# Fitting an antibody to the helical face of FlgN

How can one binder satisfy greasy and charged side chains that lie side by side? That was the problem posed by a mostly helical site on the flagellar biosynthesis protein FlgN from Idiomarina. Its leucines, valines and isoleucine offered nonpolar surface, while neighbouring acids and bases needed polar partners or access to water.

Target sequence: MSATATPVPELLQQLADSLDALAVSQQQELQAIVERQHARVAELAEQKAQQLAEVSELDAALREHPESNLLQDDEQLAAQVADIKQQLAAVKHQSAVNERVVQSTLNSIEQLKQTILSSARKDSLTYNAKGKIR

Starting antibody variable domains: VH: QVELVQSGAEVKKPGESLKISCKGSGYTFTDYNIGWVRQAPGKGLEWMGIILLSNGSIRYSPSFQGQVTISADKSISTAYLQWSSLKASDTAMYYCARIVGEQSSYYFDYWGQGTLVTVSS VL: DIALTQPASVSGSPGQSITISCTGTSSDVLDFDSVSWYQQHPGKAPKLMIYEVSKRPSGVSNRFSGSKSGNTASLTISGLQAEDEADYYCSSDELLIGYIVFGGGTKLTVL

Computed backbone of the complex, before any changes:
Amino acid sequence: MSATATPVPELLQQLADSLDALAVSQQQELQAIVERQHARVAELAEQKAQQLAEVSELDAALREHPESNLLQDDEQLAAQVADIKQQLAAVKHQSAVNERVVQSTLNSIEQLKQTILSSARKDSLTYNAKGKIR
Amino acid sequence: QVELVQSGAEVKKPGESLKISCKGSGYTFTDYNIGWVRQAPGKGLEWMGIILLSNGSIRYSPSFQGQVTISADKSISTAYLQWSSLKASDTAMYYCARIVGEQSSYYFDYWGQGTLVTVSS
Amino acid sequence: DIALTQPASVSGSPGQSITISCTGTSSDVLDFDSVSWYQQHPGKAPKLMIYEVSKRPSGVSNRFSGSKSGNTASLTISGLQAEDEADYYCSSDELLIGYIVFGGGTKLTVL
Repeated sequence: MSATATPVPELLQQLADSLDALAVSQQQELQAIVERQHARVAELAEQKAQQLAEVSELDAALREHPESNLLQDDEQLAAQVADIKQQLAAVKHQSAVNERVVQSTLNSIEQLKQTILSSARKDSLTYNAKGKIR
Repeated sequence: QVELVQSGAEVKKPGESLKISCKGSGYTFTDYNIGWVRQAPGKGLEWMGIILLSNGSIRYSPSFQGQVTISADKSISTAYLQWSSLKASDTAMYYCARIVGEQSSYYFDYWGQGTLVTVSS
Repeated sequence: DIALTQPASVSGSPGQSITISCTGTSSDVLDFDSVSWYQQHPGKAPKLMIYEVSKRPSGVSNRFSGSKSGNTASLTISGLQAEDEADYYCSSDELLIGYIVFGGGTKLTVL
């Protein structure tokens, strides 16, 4: 029964490692968004989905673990849990940052489109006014 | 069919101990987990903790860690919530509920009727 | 600090449809994948109405439905009846070592 369960300290380390990998993917995603690498952004979104699924599975294993009480009762393990929660907070923050950058980029493209359209309309009017057309 | 029956209302003074119970019937008790939920007068629901009846592991909400003790006696299909020293702020309705779920998807499918605990000088 | 935000109150007339929202944090890195909803009449224990976002337990009217879009889950009650007047709570699991969270509750009034 319990002999097949991964020890709590190992699950915590795997969870921390998975959150680190997710954070790396978020930094790569931010770079890809800024550099307008659309295929790369899509690839990283899929990678992040897989990484989040792994985080979820490790969390479930910890919650259902026969020794899950150690997460609260063992001073060292409780400190690791607090550190891991800080990792997640950073991941959540970076997610909000990446979302804002995507939105800002889309807004800037719309502004550029309007500038180009306005410039073309201005050039047409200027040409008509200058060329004896009137 | 599935029933969770809790012990009766309690009126206590600060500093007294208390142990309230939740007896499950109509199902295999150890196939499910039991959670405890507090509701202060006129307030919302607060999760207090869970006992995993398959393996006996117990986990508490951070707000209640060290404030209460959750336990169970599987031979009589009964879970317990216990205080060593009650405070006036412990005045609330306490529910037990059967927890169903797997991987990251827990929910409370059957609830006890509640035990009102009143702590006043 | 994980919170599920619900409106304090909603109201509707008999026969109408109403929707109660439950909003969490960002969806792309959160475990807001599973939401349950509970109905509580005054002086009574809560009752499970919806689990796993949109599933109904046996015995719950099909007038109750659940959905989720991004970080917002919704409980919809169609064909509103006087007996639907109650408090409604959403609940979800926090990712990372399993704190169960309830929303603050929504009081539904049937006019």

All structures and changes in binding described here were predictions, not measurements. Each mutant was built on the best design so far, called the template. Residues are numbered sequentially along each chain.

## 1. Light-chain p.Leu30Val

Leu30, in CDR-L1, rested against target Lys92. With valine there, predicted binding was essentially unchanged, and the template stayed. The shorter side chain hardly reached the lysine, suggesting that this contact contributed little.

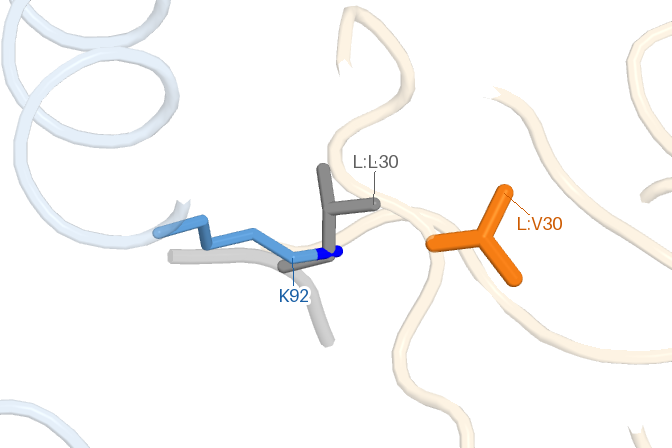
Light-chain p.Leu30Val near target Lys92, with the old binder overlaid on the new pose, the old side chain gray, the new one orange and the target blue. Throughout, dashed lines are the polar contacts of just the one model drawn; some don't hold up in repeat predictions, and the text doesn't count them.

## 2. Light-chain p.Leu95Phe

Leu95, in CDR-L3, lay against target Asp59. The phenylalanine mutant was predicted to bind far more tightly and became the template. The ring kept that contact and also reached target Leu15, Val55, Ile84 and Leu88. It probably covered a hydrophobic patch that leucine had left unfilled, although contacts elsewhere changed too.

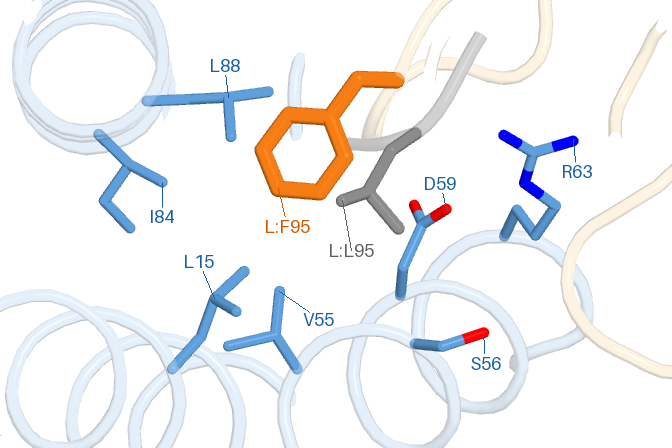
Light-chain p.Leu95Phe among target Leu15, Val55, Asp59, Ile84 and Leu88.

## 3. Light-chain p.Gly98Gln

Gly98, also in CDR-L3, only grazed target Arg63. The glutamine mutant ranked far worse and was dropped. Gln98 leaned on Arg63, but the antibody shifted, losing hydrogen bonds that included heavy-chain Ser104 to target Asp59 and forming others. The loop may have needed glycine's small size or backbone freedom.

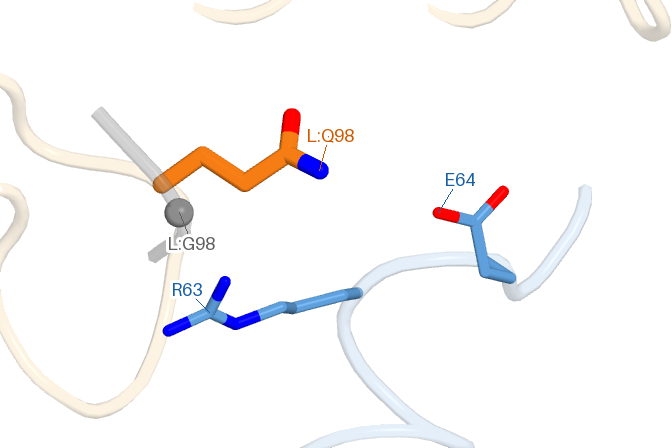
Light-chain p.Gly98Gln beside target Arg63 and Glu64.

## 4. Heavy-chain p.Asn33Phe and p.Asn55Ile

Asn33, in CDR-H1, had marginal contact with target Glu64. Asn55, in CDR-H2, hydrogen-bonded to that residue's backbone and touched target Pro66. The double mutant was expected to be a far weaker binder and was discarded. It could not be placed reliably on FlgN. Hydrophobic side chains may have suited this polar edge poorly, but neither swap could be blamed alone.

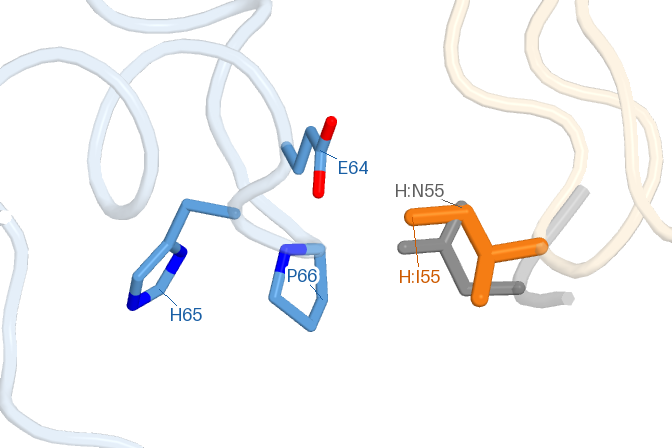
Heavy-chain p.Asn55Ile near target Glu64, His65 and Pro66.

## 5. Heavy-chain p.Gln103Arg

Gln103, in CDR-H3, just brushed target Ser56. Arginine improved predicted binding and was carried forward. Its contact with Ser56 was similarly faint, so the contacts did not explain the gain.

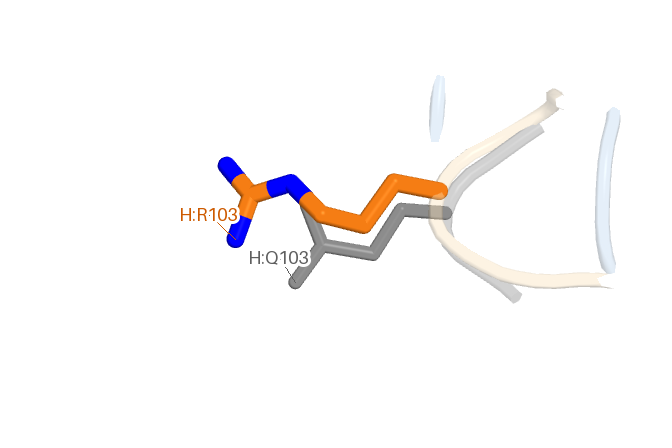
Heavy-chain p.Gln103Arg, with no target residue close enough to draw.

## 6. Light-chain p.Leu96Ile and p.Tyr99His

In CDR-L3, Leu96 nestled among target Leu12, Leu15, Leu62, Val81 and Ile84, with its backbone hydrogen-bonded to Asp59. Light-chain Tyr99 hydrogen-bonded to target Gln72. The mutant ranked better, and both swaps entered the template.

Ile96 kept the backbone bond and traded Leu12 and Leu62 for target Leu71, while His99 scarcely met Gln72. Isoleucine's branching may have fitted the hydrophobic surface better, but the swaps were never tested separately.

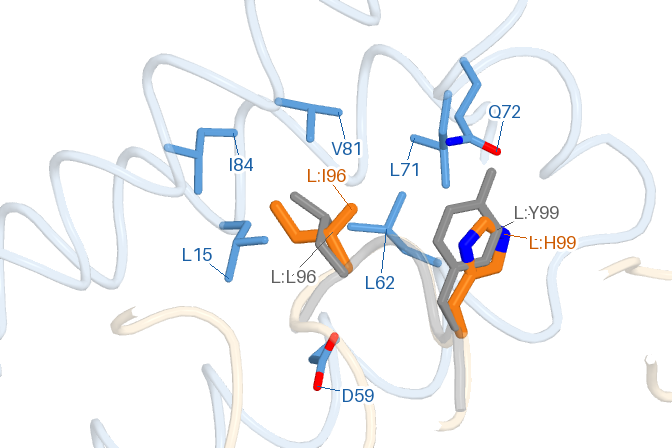
Light-chain p.Leu96Ile and p.Tyr99His with target Leu15, Asp59, Leu71, Gln72, Val81 and Ile84.

## 7. Light-chain p.Asp93Trp and p.Ile96Asn

Asp93, in CDR-L3, formed a salt bridge with target Arg63, while Ile96 sat against target Leu15, Leu71, Val81 and Ile84. Predicted binding was greatly reduced, and the template stayed. No dependable model of the complex emerged. Losing the charge pair or putting an amide against nonpolar surface could each have been costly.

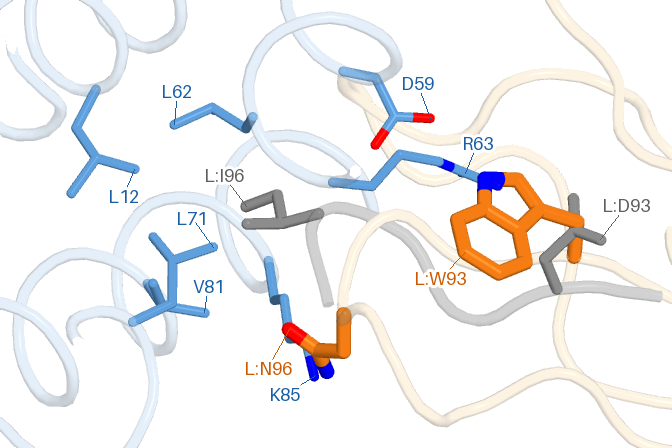
Light-chain p.Asp93Trp and p.Ile96Asn, laid onto the earlier pose near target Asp59, Arg63, Leu71 and Val81.

## 8. Light-chain p.Ser27Arg and p.Asp93Ala

Ser27, in CDR-L1, touched target Ala89 and Lys92, and its backbone hydrogen-bonded to the lysine. Asp93 supplied the salt bridge to target Arg63. This mutant ranked far worse and was set aside.

The antibody moved, leaving Arg27 only skimming Ala89 and Ala93 almost clear of Arg63. Both mutants lacking Asp93 fared badly, which suggested that the salt bridge mattered, though each carried another swap.

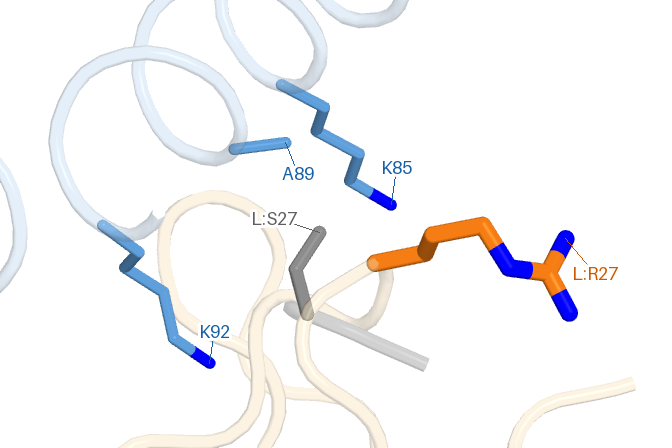
Light-chain p.Ser27Arg near target Lys85, Ala89 and Lys92.

## 9. Light-chain p.Ile96Asp

Here Ile96, with its hydrophobic contacts and backbone bond to target Asp59, was swapped alone. Aspartate was predicted to be very harmful and was not kept. The binding geometry became uncertain. A likely cause was the cost of burying a negative charge among nonpolar side chains, close to the target's own acid.

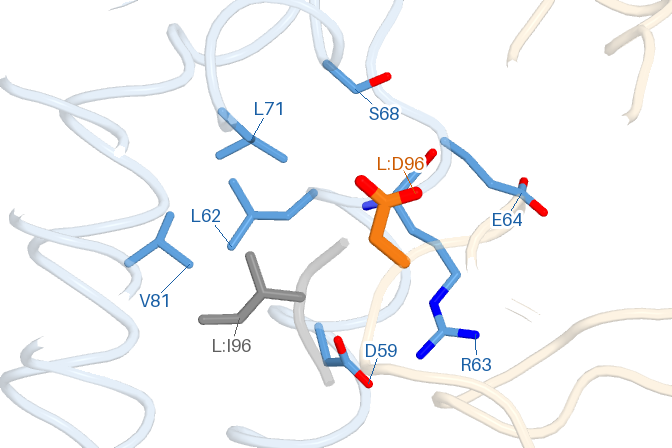
Light-chain p.Ile96Asp, laid onto the earlier pose near target Asp59, Leu62, Leu71 and Val81.

## 10. Light-chain p.Ser27Asn

In the template, Ser27 still met target Ala89 and Lys92. Asparagine was predicted to be harmless but offered no clear gain, so serine remained. Asn27 preserved those contacts and the hydrogen bond to Lys92. Because that bond came from the backbone, another modest polar side chain could presumably serve.

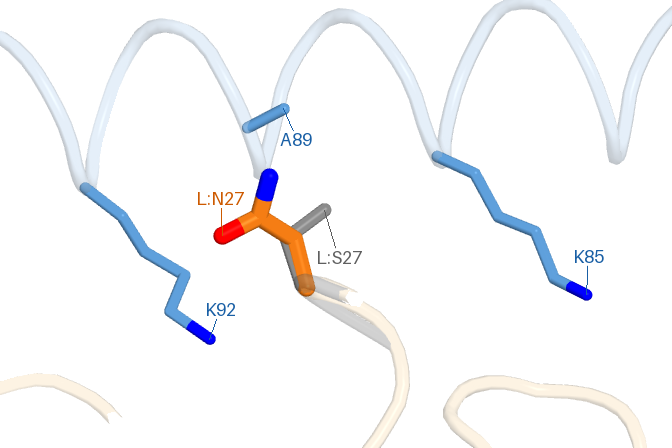
Light-chain p.Ser27Asn beside target Lys85, Ala89 and Lys92.

## 11. Light-chain p.Phe95Arg

The Phe95 ring contacted target Leu15, Asp59, Ile84, Lys85 and Leu88. The arginine mutant was predicted to bind far more weakly, so phenylalanine stayed. In a shifted pose, Arg95 made only glancing contact with target Ser56, Asp59 and Leu88. The position apparently called for nonpolar bulk, and a nearby acid was not enough to accommodate a positive charge.

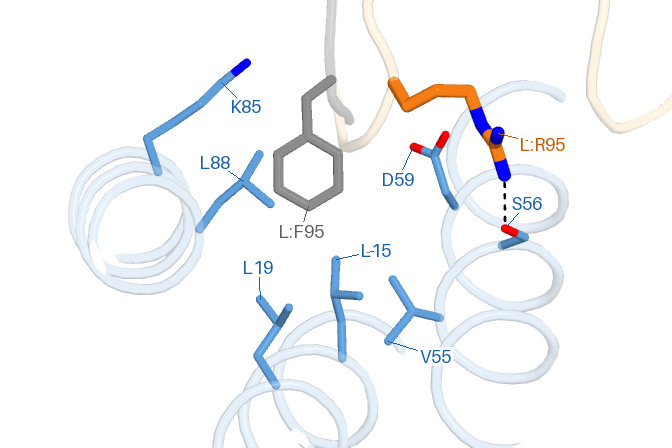
Light-chain p.Phe95Arg with target Leu15, Ser56, Asp59, Lys85 and Leu88.

## 12. Heavy-chain p.Asn55Trp

Asn55 hydrogen-bonded to the backbone of target Glu64 and lay beside Pro66. The tryptophan mutant ranked about the same and was not adopted. Trp55 reproduced both interactions, so bulk was tolerated here. Asparagine and tryptophan side chains can donate a hydrogen bond, unlike the isoleucine in mutant 4, although that mutant's other swap could equally have caused its decline.

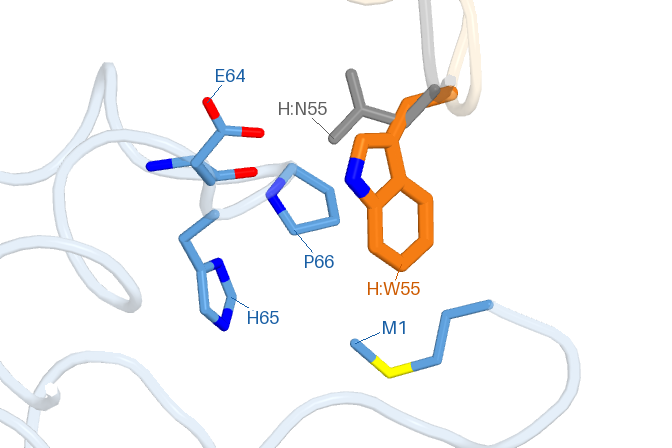
Heavy-chain p.Asn55Trp near target Met1, Glu64, His65 and Pro66.

## 13. Heavy-chain p.Arg59Ala

The antibody's Arg59, in CDR-H2, hydrogen-bonded to target Ser68 and the backbone of His65. With alanine, the design was expected to be a much weaker binder, and arginine was retained. The mutant had no well-defined placement on the target. A methyl group cannot make those bonds, which may have anchored the heavy chain.

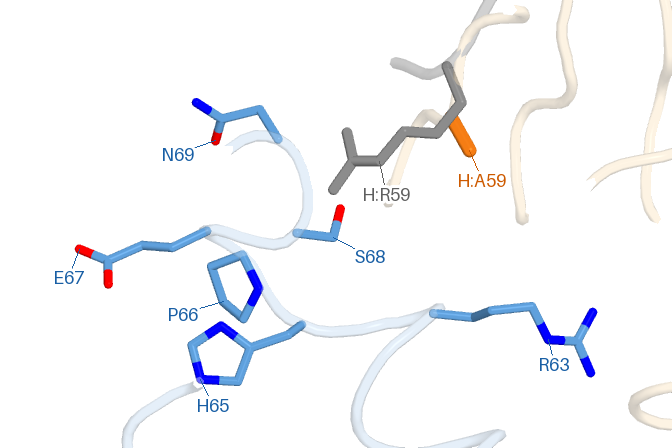
Heavy-chain p.Arg59Ala near target Arg63, His65, Pro66 and Ser68.

## 14. Heavy-chain p.Ser104Thr

Ser104, in CDR-H3, sat against target Ser56 and Asp59. Threonine left predicted binding about unchanged, and the template stood. Thr104 instead made a backbone hydrogen bond to target Arg63, while light-chain Asp93 came near the like-charged target Asp59. Gains and losses may have cancelled.

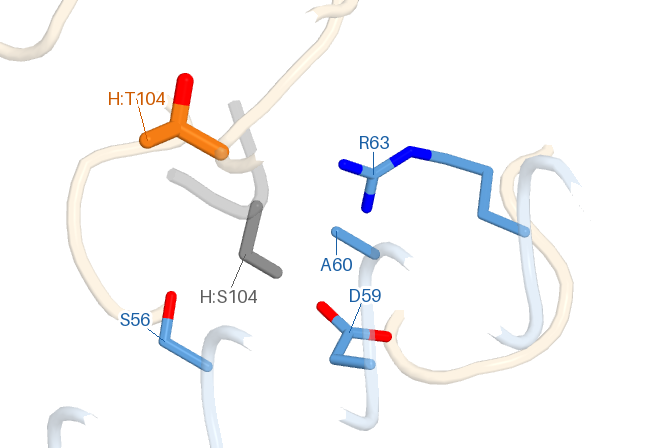
Heavy-chain p.Ser104Thr with target Ser56, Asp59, Ala60 and Arg63.

## 15. Heavy-chain p.Leu52Val

Leu52, in CDR-H2, rested on target Glu64. The valine mutant ranked roughly level with the template and did not replace it. Val52 held the same contact, and heavy-chain Asn33 gained a hydrogen bond to Glu64. A smaller aliphatic side chain seemed sufficient.

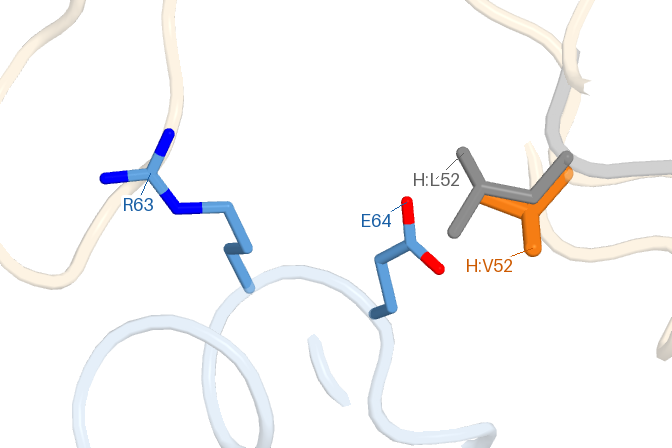
Heavy-chain p.Leu52Val beside target Arg63 and Glu64.

## The best design and what the predictions favored

Mutant 6 was the best design and ranked far better than the start. It combined light-chain p.Leu95Phe, p.Leu96Ile and p.Tyr99His with heavy-chain p.Gln103Arg, and its interface was predicted with confidence.

Final sequence: VH: QVELVQSGAEVKKPGESLKISCKGSGYTFTDYNIGWVRQAPGKGLEWMGIILLSNGSIRYSPSFQGQVTISADKSISTAYLQWSSLKASDTAMYYCARIVGERSSYYFDYWGQGTLVTVSS VL: DIALTQPASVSGSPGQSITISCTGTSSDVLDFDSVSWYQQHPGKAPKLMIYEVSKRPSGVSNRFSGSKSGNTASLTISGLQAEDEADYYCSSDEFIIGHIVFGGGTKLTVL

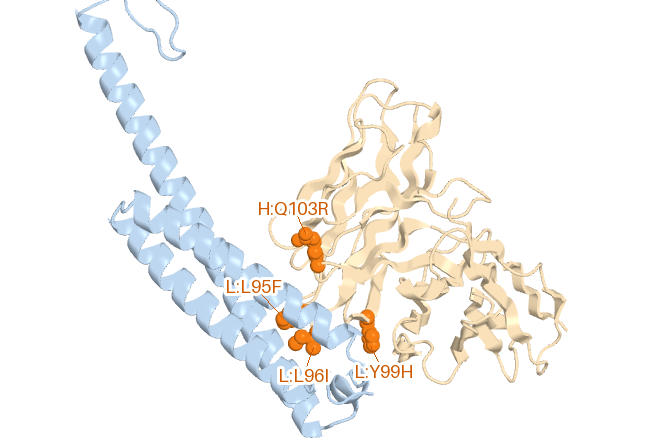
The final complex, with FlgN pale blue, the antibody pale orange and the side chains that differ from the start as orange spheres.

Above all, the predictions favored a hydrophobic CDR-L3. Light-chain position 95 did best with an aromatic ring against target Leu15, Ile84 and Leu88, and position 96 suited a branched aliphatic side chain near target Val81. Light-chain Gly98 was best left small.

Around that core, they favored specific polar partners: heavy-chain Arg59 for target His65 and Ser68, and probably light-chain Asp93 for target Arg63. Light-chain Asp28 and Glu94 also paired with target Lys85, and light-chain Asp31 with target Lys92, though those acids were never swapped. Arginine was preferred at heavy-chain position 103 for unclear reasons. Light-chain positions 27 and 30 and heavy-chain positions 52, 55 and 104 each tolerated an alternative.

For tighter predicted binding, the changes to avoid were putting charge at light-chain position 95 or 96, enlarging light-chain Gly98, and stripping away the polar anchors beside the hydrophobic core.